# Minibinder variants against an N-acetyltransferase domain

The target was an N-acetyltransferase domain-containing protein, a member of a broad enzyme class that moves acetyl groups from acetyl-CoA onto other molecules. The binding effects reported here are plausible, but they are predictions only: structures and outcomes alike were computed, not measured.

Target sequence: MDIRLAEPEDAGWITDIYAPIVEETVISFELTPPSVSEMAERIQTTLETFPWLAAEENGQPLGYAHASSHRARAAYQWSCDVSVYVAPVARRRNVGQRLYIELLEVLKRQGFHNAFAGIALPNVPSVALHERLGFEHLGTYRNVGYKLDAWHDVGWWQKRLSNVSGGLSVPSKPVSD

The starting design was a 63-residue minibinder made of four helices joined by short loops, with many arginines along its length. Its modelled placement on the target was too uncertain to say which residues touched what. This design was the first baseline, and each variant was compared with the baseline of its moment.

Starting design: MSEEVREAARAVIRRWREQPDAPIPISEIRALAAFLRERGRDRSHRRLIAPESHEELARVVEE

Predicted structure:
């Protein structure tokens, strides 16, 4: 299994993984899946600041993971959100764990201090994955989104990426280009 | 191989060797990925930012 930076040309297979998740589940809170061209733009834009990783094996796409802005105001620039999606045929092969290990290491080396994950609940496999990787539960937003004719909760998990004891170091000025 | 892509990769490797503990901006990770893509060599499963990979990448860039 090879893990690499994604490219806009990966948008086709990334959309093939993501579109059914948007249409058929609450794992994503998007209501309408992006087009392939919209996904390509998301990959390109994300890579201006954040890693987007692709997993493949013998030319077969297995999954992807990426980070994004946690919140817009500048003081948040050293915090990020993370997401991972695995193709159905690649489940139970630790693809999500392998992607996240690489993603979190890149984010740590970029100088990010915290990673956050919002998980629509219930989602036992995703919660187990995040907690196994050292994310800790912060709390749950109750009935925060409406999708598929129901209200849904979102739980939030956090992992500290920096090793600063007693307080966080002064971060490097640019985490973005 | 574009000379601009090669020169960018050389500059990144030099900085990483000189400052191995400094944060690495995504632009430098992308510059090395672009170089490896243009060479046609498949290093996609390697850790791009691991210290042990710096020497291997330096050899590839200097070829």
């Amino acid at each position: 299994m090879d893990i690499r930076l994604a490219e806009p040309e990966d948008a086709g297979w990334i959309t093939d993984i993501y579109a059914p998740i948007v249409e058929e589940t609450v794992i994503s809170f998007e209501l309408t899946p992006p087009s392939v061209s919209e996904m390509a733009e998301r990959i390109q834009t994300t890579l201006e600041t954040f890693p987007w990783l692709a997993a493949e094996e013998n030319g077969q796409p297995l999954g992807y993971a990426h980070a994004s802005s946690h919140r817009a105001r500048a003081a948040y620039q050293w915090s990020c959100d993370v997401s991972v999606y695995v193709a159905p045929v690649a489940r139970r092969r630790n693809v999500g764990q392998r992607l996240y290990i690489e993603l979190l290491e890149v984010l740590k080396r970029q100088g990010f201090h915290n990673a956050f994950a919002g998980i629509a609940l219930p989602n036992v496999p995703s919660v187990a994955l995040h907690e196994r990787l050292g994310f800790e539960h912060l709390g749950t937003y109750r009935n925060v989104g409406y999708k598929l004719d129901a209200w849904h909760d979102v739980g939030w998990w956090q992992k500290r990426l920096s090793n600063v004891s007693g307080g966080l170091s002064v971060p490097s000025k640019p985490v973005s280009d | 191989m574009s000379e601009e892509v090669r020169e960018a990769a050389r500059a990144v490797i030099r900085r990483w060797r000189e400052q191995p503990d400094a944060p690495i901006p995504i632009s430098e990770i992308r510059a090395l990925a672009a170089f490896l893509r243009e060479r046609g060599r498949d290093r996609s499963h390697r850790r791009l930012i691991a210290p042990e990979s710096h020497e291997e990448l330096a050899r590839v860039v200097e070829e």

1. I26L/R30Y changed two positions on the binder's second helix. Ile26 became its isomer leucine, and Arg30 gave up its positive charge for an aromatic ring. Neither old residue had a contact that could be trusted. The predicted effect was negative, and the baseline stayed. The new placement was just as uncertain, so contacts offer no explanation.

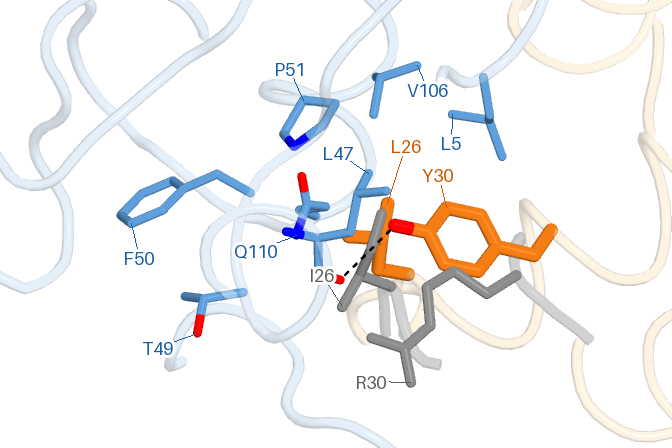
Close-up of I26L/R30Y, with old side chains gray, new ones orange, and the target's Leu5, Leu47, Thr49, Phe50, Pro51, Val106 and Gln110 blue. In every panel, a dashed line is a polar contact in that particular model; some don't hold up in repeat predictions, and the text doesn't count them.

2. I26Q/R30F returned to the same two positions, with a polar amide in place of Ile26 and a nonpolar ring in place of Arg30. The old contacts were still unknown. Again the predicted effect was negative, and the baseline was kept. No reliable placement emerged, so the two mutations cannot be judged separately.

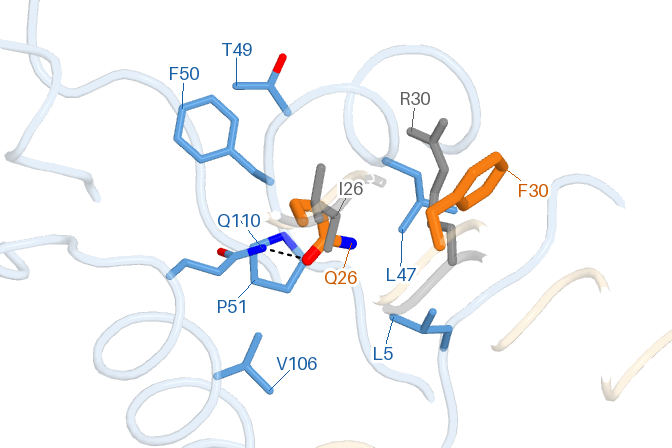
Close-up of I26Q/R30F with the target's Leu5, Leu47, Thr49, Phe50, Pro51, Val106 and Gln110.

3. R30A/S44Q/R47K/I49F spread across the second helix, the loop after it and the third helix. It trimmed Arg30 to a methyl group, lengthened Ser44, kept the charge at position 47 and put a ring at position 49. None of the old residues had a dependable contact. The predicted effect was negative, so nothing was carried forward. With the pose still unsettled, the cause remained open.

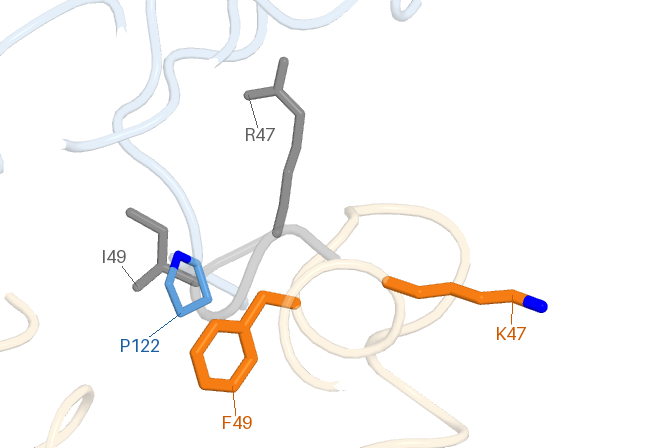
Close-up of I49F and R47K, the old binder laid onto the new pose, with the target's Pro122.

4. S44D/R47K placed an acid in the loop before the third helix and exchanged one basic residue for another on the helix itself. What Ser44 and Arg47 had touched was unclear. There was no real predicted effect in either direction, and the baseline stayed. The contacts were no clearer afterwards.

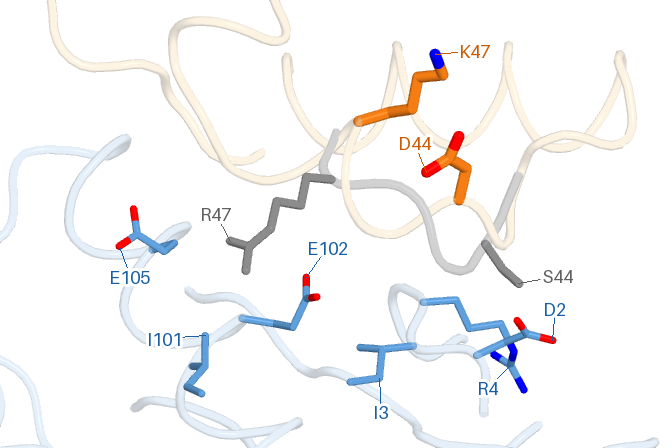
Close-up of R47K and S44D with the target's Asp2, Ile3, Arg4, Ile101, Glu102 and Glu105.

5. I26V/A33L/R37E/I49L made three nonpolar adjustments and one charge reversal, at Arg37 on the second helix. The old residues again had no readable contacts. The predicted effect was negative, and all four mutations were dropped. Without a trustworthy pose, the result could not be pinned on any of them.

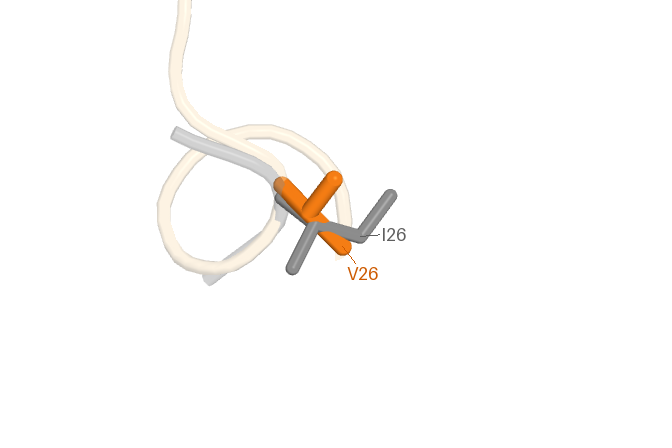
Close-up of I26V, the old binder laid onto the new pose, with no target residue near enough to be drawn.

6. A33S/H45I put a small hydroxyl on the second helix and replaced a histidine on the third with a branched nonpolar residue. Neither Ala33 nor His45 had a known partner. The predicted effect was strongly positive, and both mutations entered the baseline, which now had a confident pose. Ile45 paired backbone to backbone with the target's Ile3 and lay against Ile3, Leu5, Leu53, Glu102 and Val106, while Ser33 only grazed Leu5. Isoleucine probably suits this largely nonpolar patch better than histidine, though the two mutations were not separated.

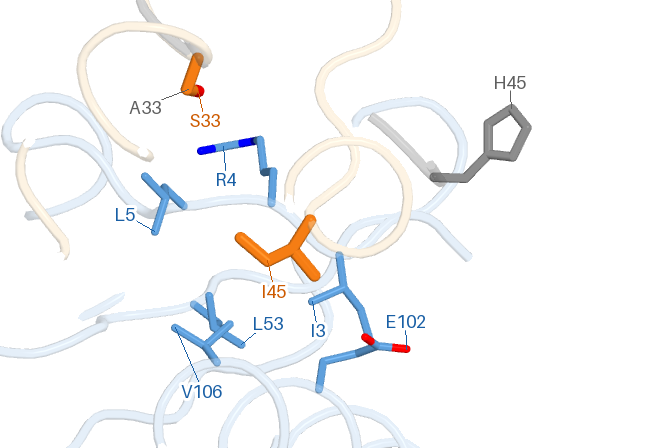
Close-up of H45I and A33S, the old binder laid onto the new pose, with the target's Ile3, Arg4, Leu5, Leu53, Glu102 and Val106.

7. S44Y/H54D worked at the edges of the interface. Ser44 had a slight contact with the target's Ile3, and His54, on the fourth helix, a slight one with Arg109. The predicted effect was strongly negative, and the baseline stood. Both positions lost their contacts, and elsewhere Ile26 left Leu47, Ile29 left Leu5 and Arg37 left Glu7. Tyrosine is far larger than serine and may have disturbed the fit.

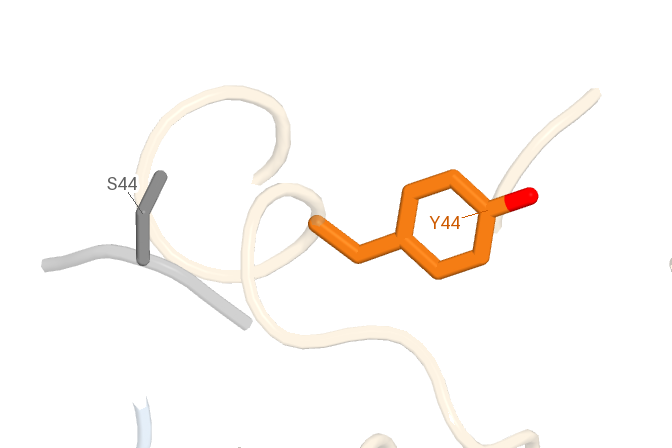
Close-up of S44Y, the old binder laid onto the new pose, with no target residue near enough to be drawn.

8. I45E/I49F changed two isoleucines on the third helix. Ile45 held the nonpolar patch and the backbone pairing with Ile3; Ile49 rested on the target's Glu105 and Val106, with its backbone hydrogen-bonded to Arg109. The predicted effect was strongly negative, and neither mutation was kept. Glu45 touched nothing, Phe49 leaned on Glu105, Val106 and Arg109, and the salt bridges from Arg43 to Glu7 and Arg46 to Glu102 disappeared. A charged side chain is likely a poor match for the patch Ile45 had filled.

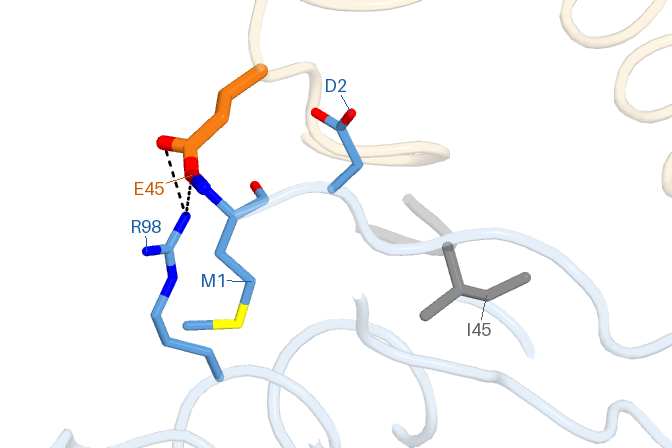
Close-up of I45E, the old binder laid onto the new pose, with the target's Met1, Asp2 and Arg98.

9. R37E/R43K altered two arginines that both formed salt bridges with the target's Glu7. Arg43, in the loop, also sat near Arg4, a like charge. The predicted effect was negative, and the baseline remained. Lys43 reproduced the contacts of Arg43, but Glu37 now faced Glu7, acid against acid. That repulsion is the likelier cause.

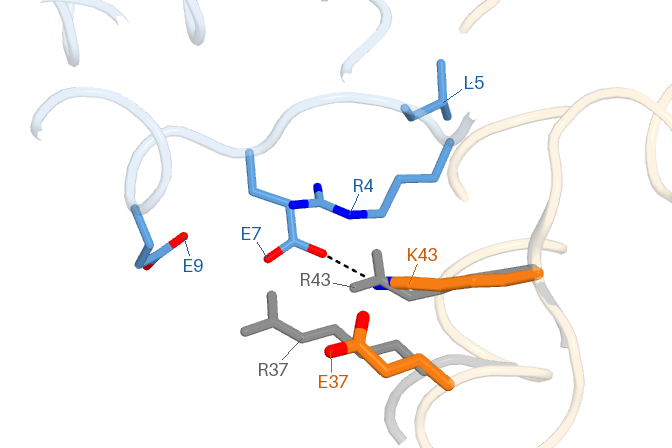
Close-up of R43K and R37E with the target's Arg4, Leu5, Glu7 and Glu9.

10. I24E/R30W gave the loop before the second helix an acid and the helix a large ring. Ile24 paired with Arg109 through the backbones; Arg30 lay along Leu5 and Leu47, its side chain hydrogen-bonded to the backbone of Leu47. The predicted effect was negative, and the mutations were discarded. Glu24 kept the backbone pairing and added a salt bridge to Arg109, while Trp30 touched Leu5, Glu7 and Leu47 without the hydrogen bond. These contacts do not clearly account for the result.

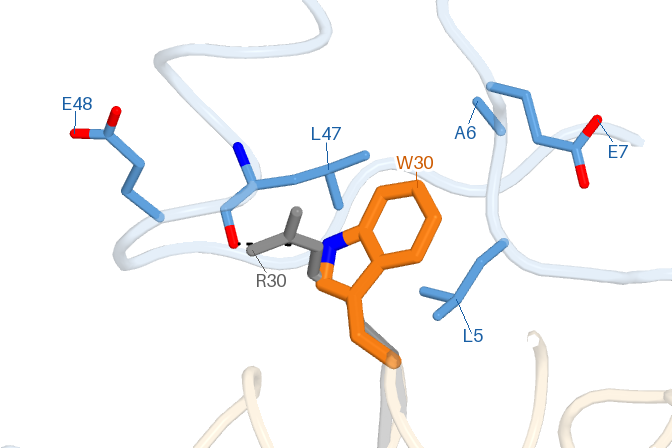
Close-up of R30W with the target's Leu5, Ala6, Glu7, Leu47 and Glu48.

11. R30K/R37A/A50F/P51L combined two changes on the second helix with two near the start of the fourth. Arg30 covered Leu5 and Leu47 and hydrogen-bonded to the Leu47 backbone, Arg37 was bridged to Glu7, and Ala50 and Pro51 lightly met Arg109. The predicted effect was strongly negative, leaving the baseline in place. Lys30 kept its nonpolar neighbours but not the hydrogen bond, positions 50 and 51 changed little, and Ala37 lost the target altogether. Alanine has no charge to offer Glu7, which may be part of the cause.

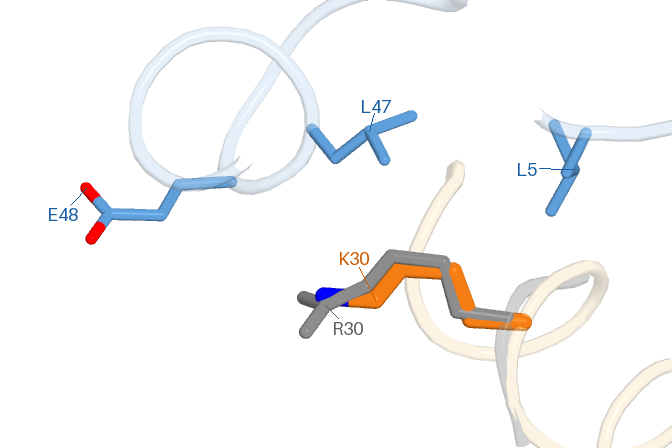
Close-up of R30K with the target's Leu5, Leu47 and Glu48.

12. I24V/I26V/I45W/H54R touched four contact positions. Ile24 was paired with the Arg109 backbone, Ile26 covered Leu47, Thr49, Phe50 and Pro51, Ile45 filled its nonpolar patch, and His54 brushed Arg109. The predicted effect was strongly negative, and none of the four was adopted. The confident pose was lost, so new contacts cannot be listed. Tryptophan may simply be too bulky for position 45, but the variant does not isolate it.

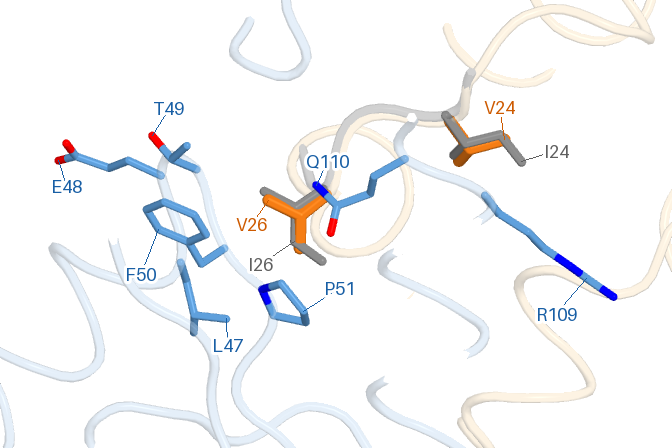
Close-up of I26V and I24V with the target's Leu47, Glu48, Thr49, Phe50, Pro51, Arg109 and Gln110.

13. I26M/A34R changed one buried and one exposed site on the second helix. Ile26 lay over Leu47, Thr49, Phe50 and Pro51; Ala34 had no steady contact. The predicted effect was positive, and both mutations joined the baseline. Met26 met the same four residues, Arg34 still touched nothing, and Arg30 lost its hydrogen bond to the Leu47 backbone. The contacts do not explain the gain.

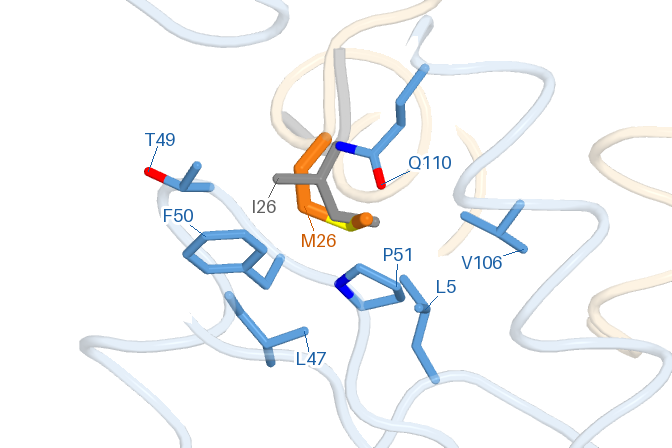
Close-up of I26M with the target's Leu5, Leu47, Thr49, Phe50, Pro51, Val106 and Gln110.

14. R37K/S44L made a like-for-like charge swap and put a nonpolar side chain in the loop. Arg37 was bridged to Glu7, and Ser44 touched Ile3 only slightly. The predicted effect was strongly negative, and the baseline held. Lys37 kept the bridge and Leu44 gained nothing, but Arg43 lost its own bridge to Glu7 and Ile45 moved off the Ile3 side chain. The larger Leu44 may have disturbed its neighbours.

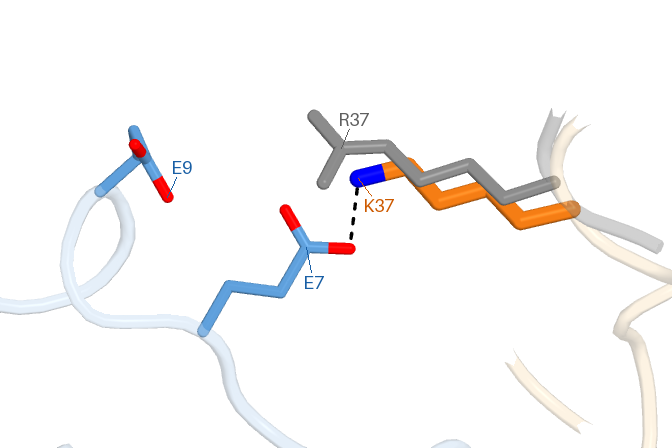
Close-up of R37K with the target's Glu7 and Glu9.

15. S33M/P51D lengthened a side chain on the second helix and brought an acid to the fourth. Ser33 had only grazed Leu5, and Pro51 only Arg109. The predicted effect was negative, so the baseline did not change. Yet Met33 now lay firmly on Leu5, Asp51 formed a salt bridge with Arg109, and Arg30 regained its hydrogen bond to Leu47. The contacts improved on paper and leave the result unexplained.

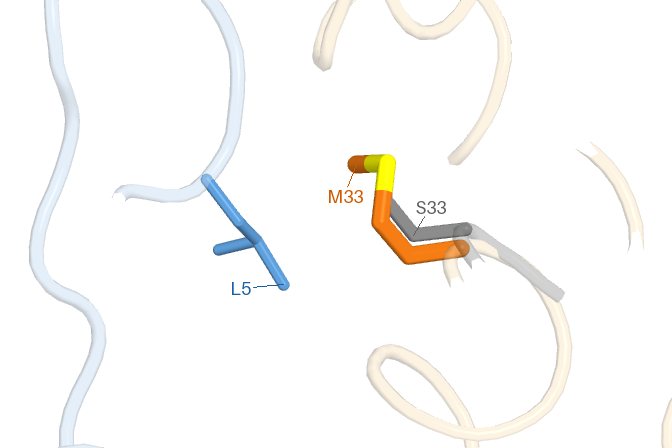
Close-up of S33M with the target's Leu5.

16. R37Y/I45W placed aromatic rings at two established contact sites, the salt bridge to Glu7 and the nonpolar patch around Leu5 and Val106. The predicted effect was strongly negative, and both were rejected. Neither new residue kept a steady contact, and Met26 came away from Leu47. Tryptophan's size again looks like a plausible problem, alongside the charge lost at position 37.

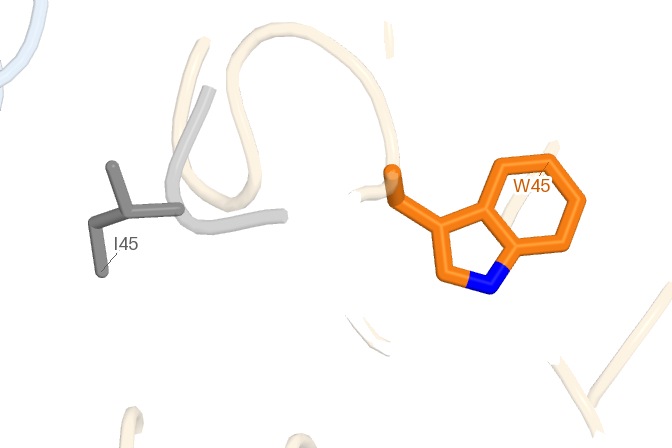
Close-up of I45W, the old binder laid onto the new pose, with no target residue near enough to be drawn.

17. P25L/R37K/R39A/H54R joined four changes. Pro25, in the loop, rested on Val175; Arg37 was bridged to Glu7; Arg39 touched nothing; His54 skimmed Arg109. The predicted effect was positive, and all four were carried forward. Leu25 made only light contact with Val175 and Asp177, Lys37 preserved the bridge, Ala39 stayed free, and Arg54 came near the like-charged Arg109. Elsewhere, Pro23 and Ile24 reached Gln110 and Arg30 recovered its hydrogen bond, while Ile45 left Leu5. No single mutation can be credited.

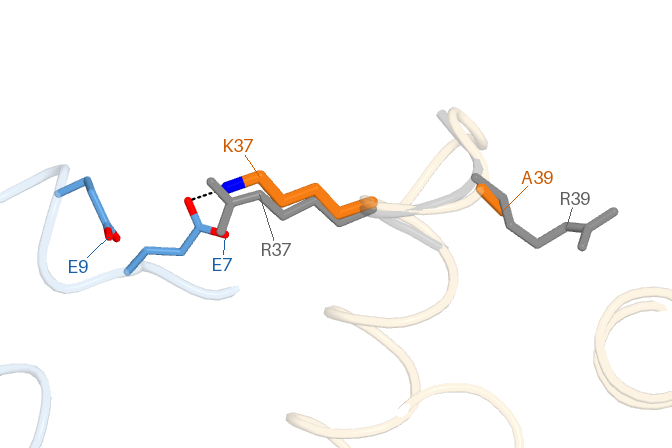
Close-up of R37K and R39A with the target's Glu7 and Glu9.

18. I24S/R46L exchanged a nonpolar residue for a polar one and a charged residue for a nonpolar one. Ile24 paired with the Arg109 backbone and covered Arg109 and Gln110; Arg46, on the third helix, was bridged to Glu102. The predicted effect was strongly negative, and the baseline stayed. The confident pose vanished. Leucine cannot form a salt bridge with Glu102, which may have contributed.

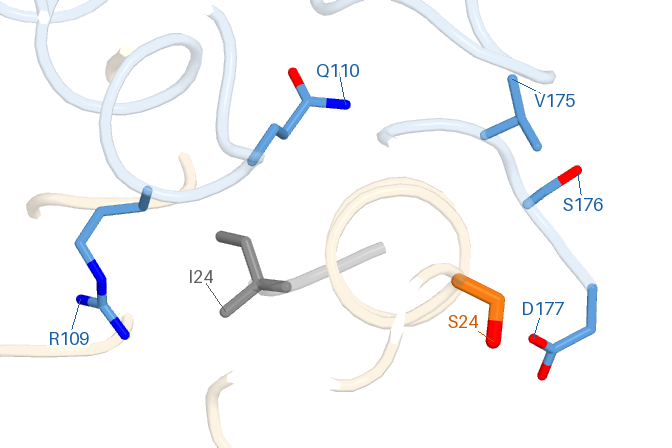
Close-up of I24S, the variant laid onto the earlier design's pose, with the target's Arg109, Gln110, Val175, Ser176 and Asp177.

19. V12A/R17K altered the first helix, where neither Val12 nor Arg17 had a steady contact with the target. The predicted effect was neutral, and the baseline was left as it was. Ala12 and Lys17 did not reach the target either, which fits the lack of change.

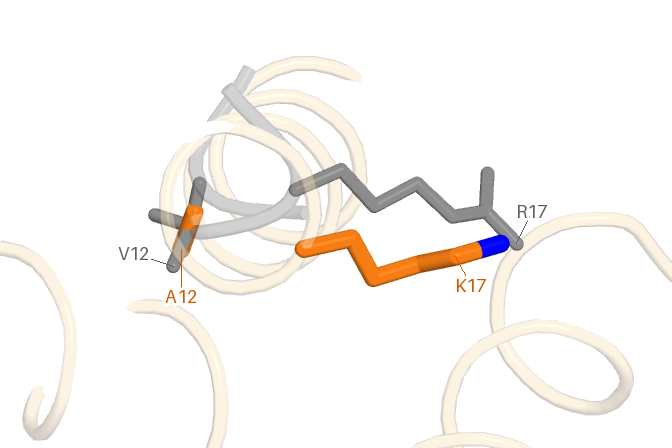
Close-up of V12A and R17K, with no target residue near enough to be drawn.

The overall best was therefore the baseline set by variant 17, which carried A33S, H45I, I26M, A34R, P25L, R37K, R39A and H54R. Its predicted advantage over the starting design was large, and its modelled interface was confident.

Final design: MSEEVREAARAVIRRWREQPDAPILMSEIRALSRFLKEAGRDRSIRRLIAPESREELARVVEE

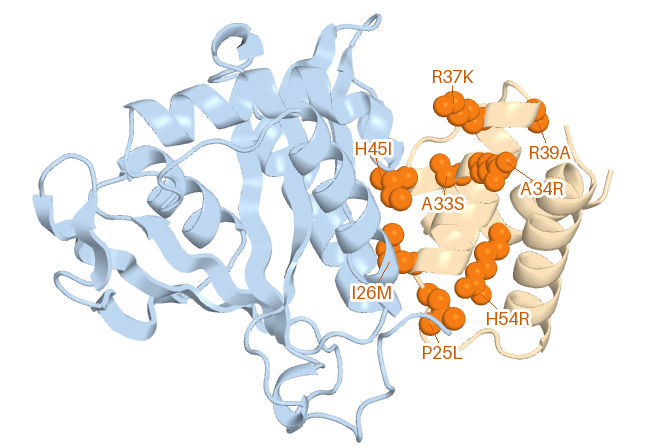
The whole final complex, target pale blue and binder pale orange, with the side chains that differ from the starting design as orange spheres.

## What this target wants from a binder

The predictions favor a nonpolar core flanked by positive charge. Position 45 is the clearest case: isoleucine suits the patch formed by the target's Ile3, Leu53 and Val106, while glutamate and tryptophan appeared only in strongly negative variants. Position 26 wants a nonpolar side chain over Leu47, Phe50 and Pro51, with methionine the current choice, though it arrived together with A34R. Isoleucine is also the safer choice at 24 and 49, where every replacement tried came in a losing combination.

Around this core, the target's acids call for bases. Position 37 should stay lysine or arginine to meet Glu7; glutamate, alanine and tyrosine all came with negative predictions. Arg43 also serves Glu7, and Arg46 serves Glu102. Arg30 is worth keeping beside Leu5 and Leu47, since none of its five replacements appeared in a successful variant, although its hydrogen bond came and went.

What to avoid is bulk at position 44, where tyrosine and leucine both accompanied strongly negative predictions, and acid facing Glu7. An added contact is no guarantee either: new salt bridges to Arg109 from positions 24 and 51 did not rescue their variants. Most mutations were tested in company, so these preferences are best checked one at a time.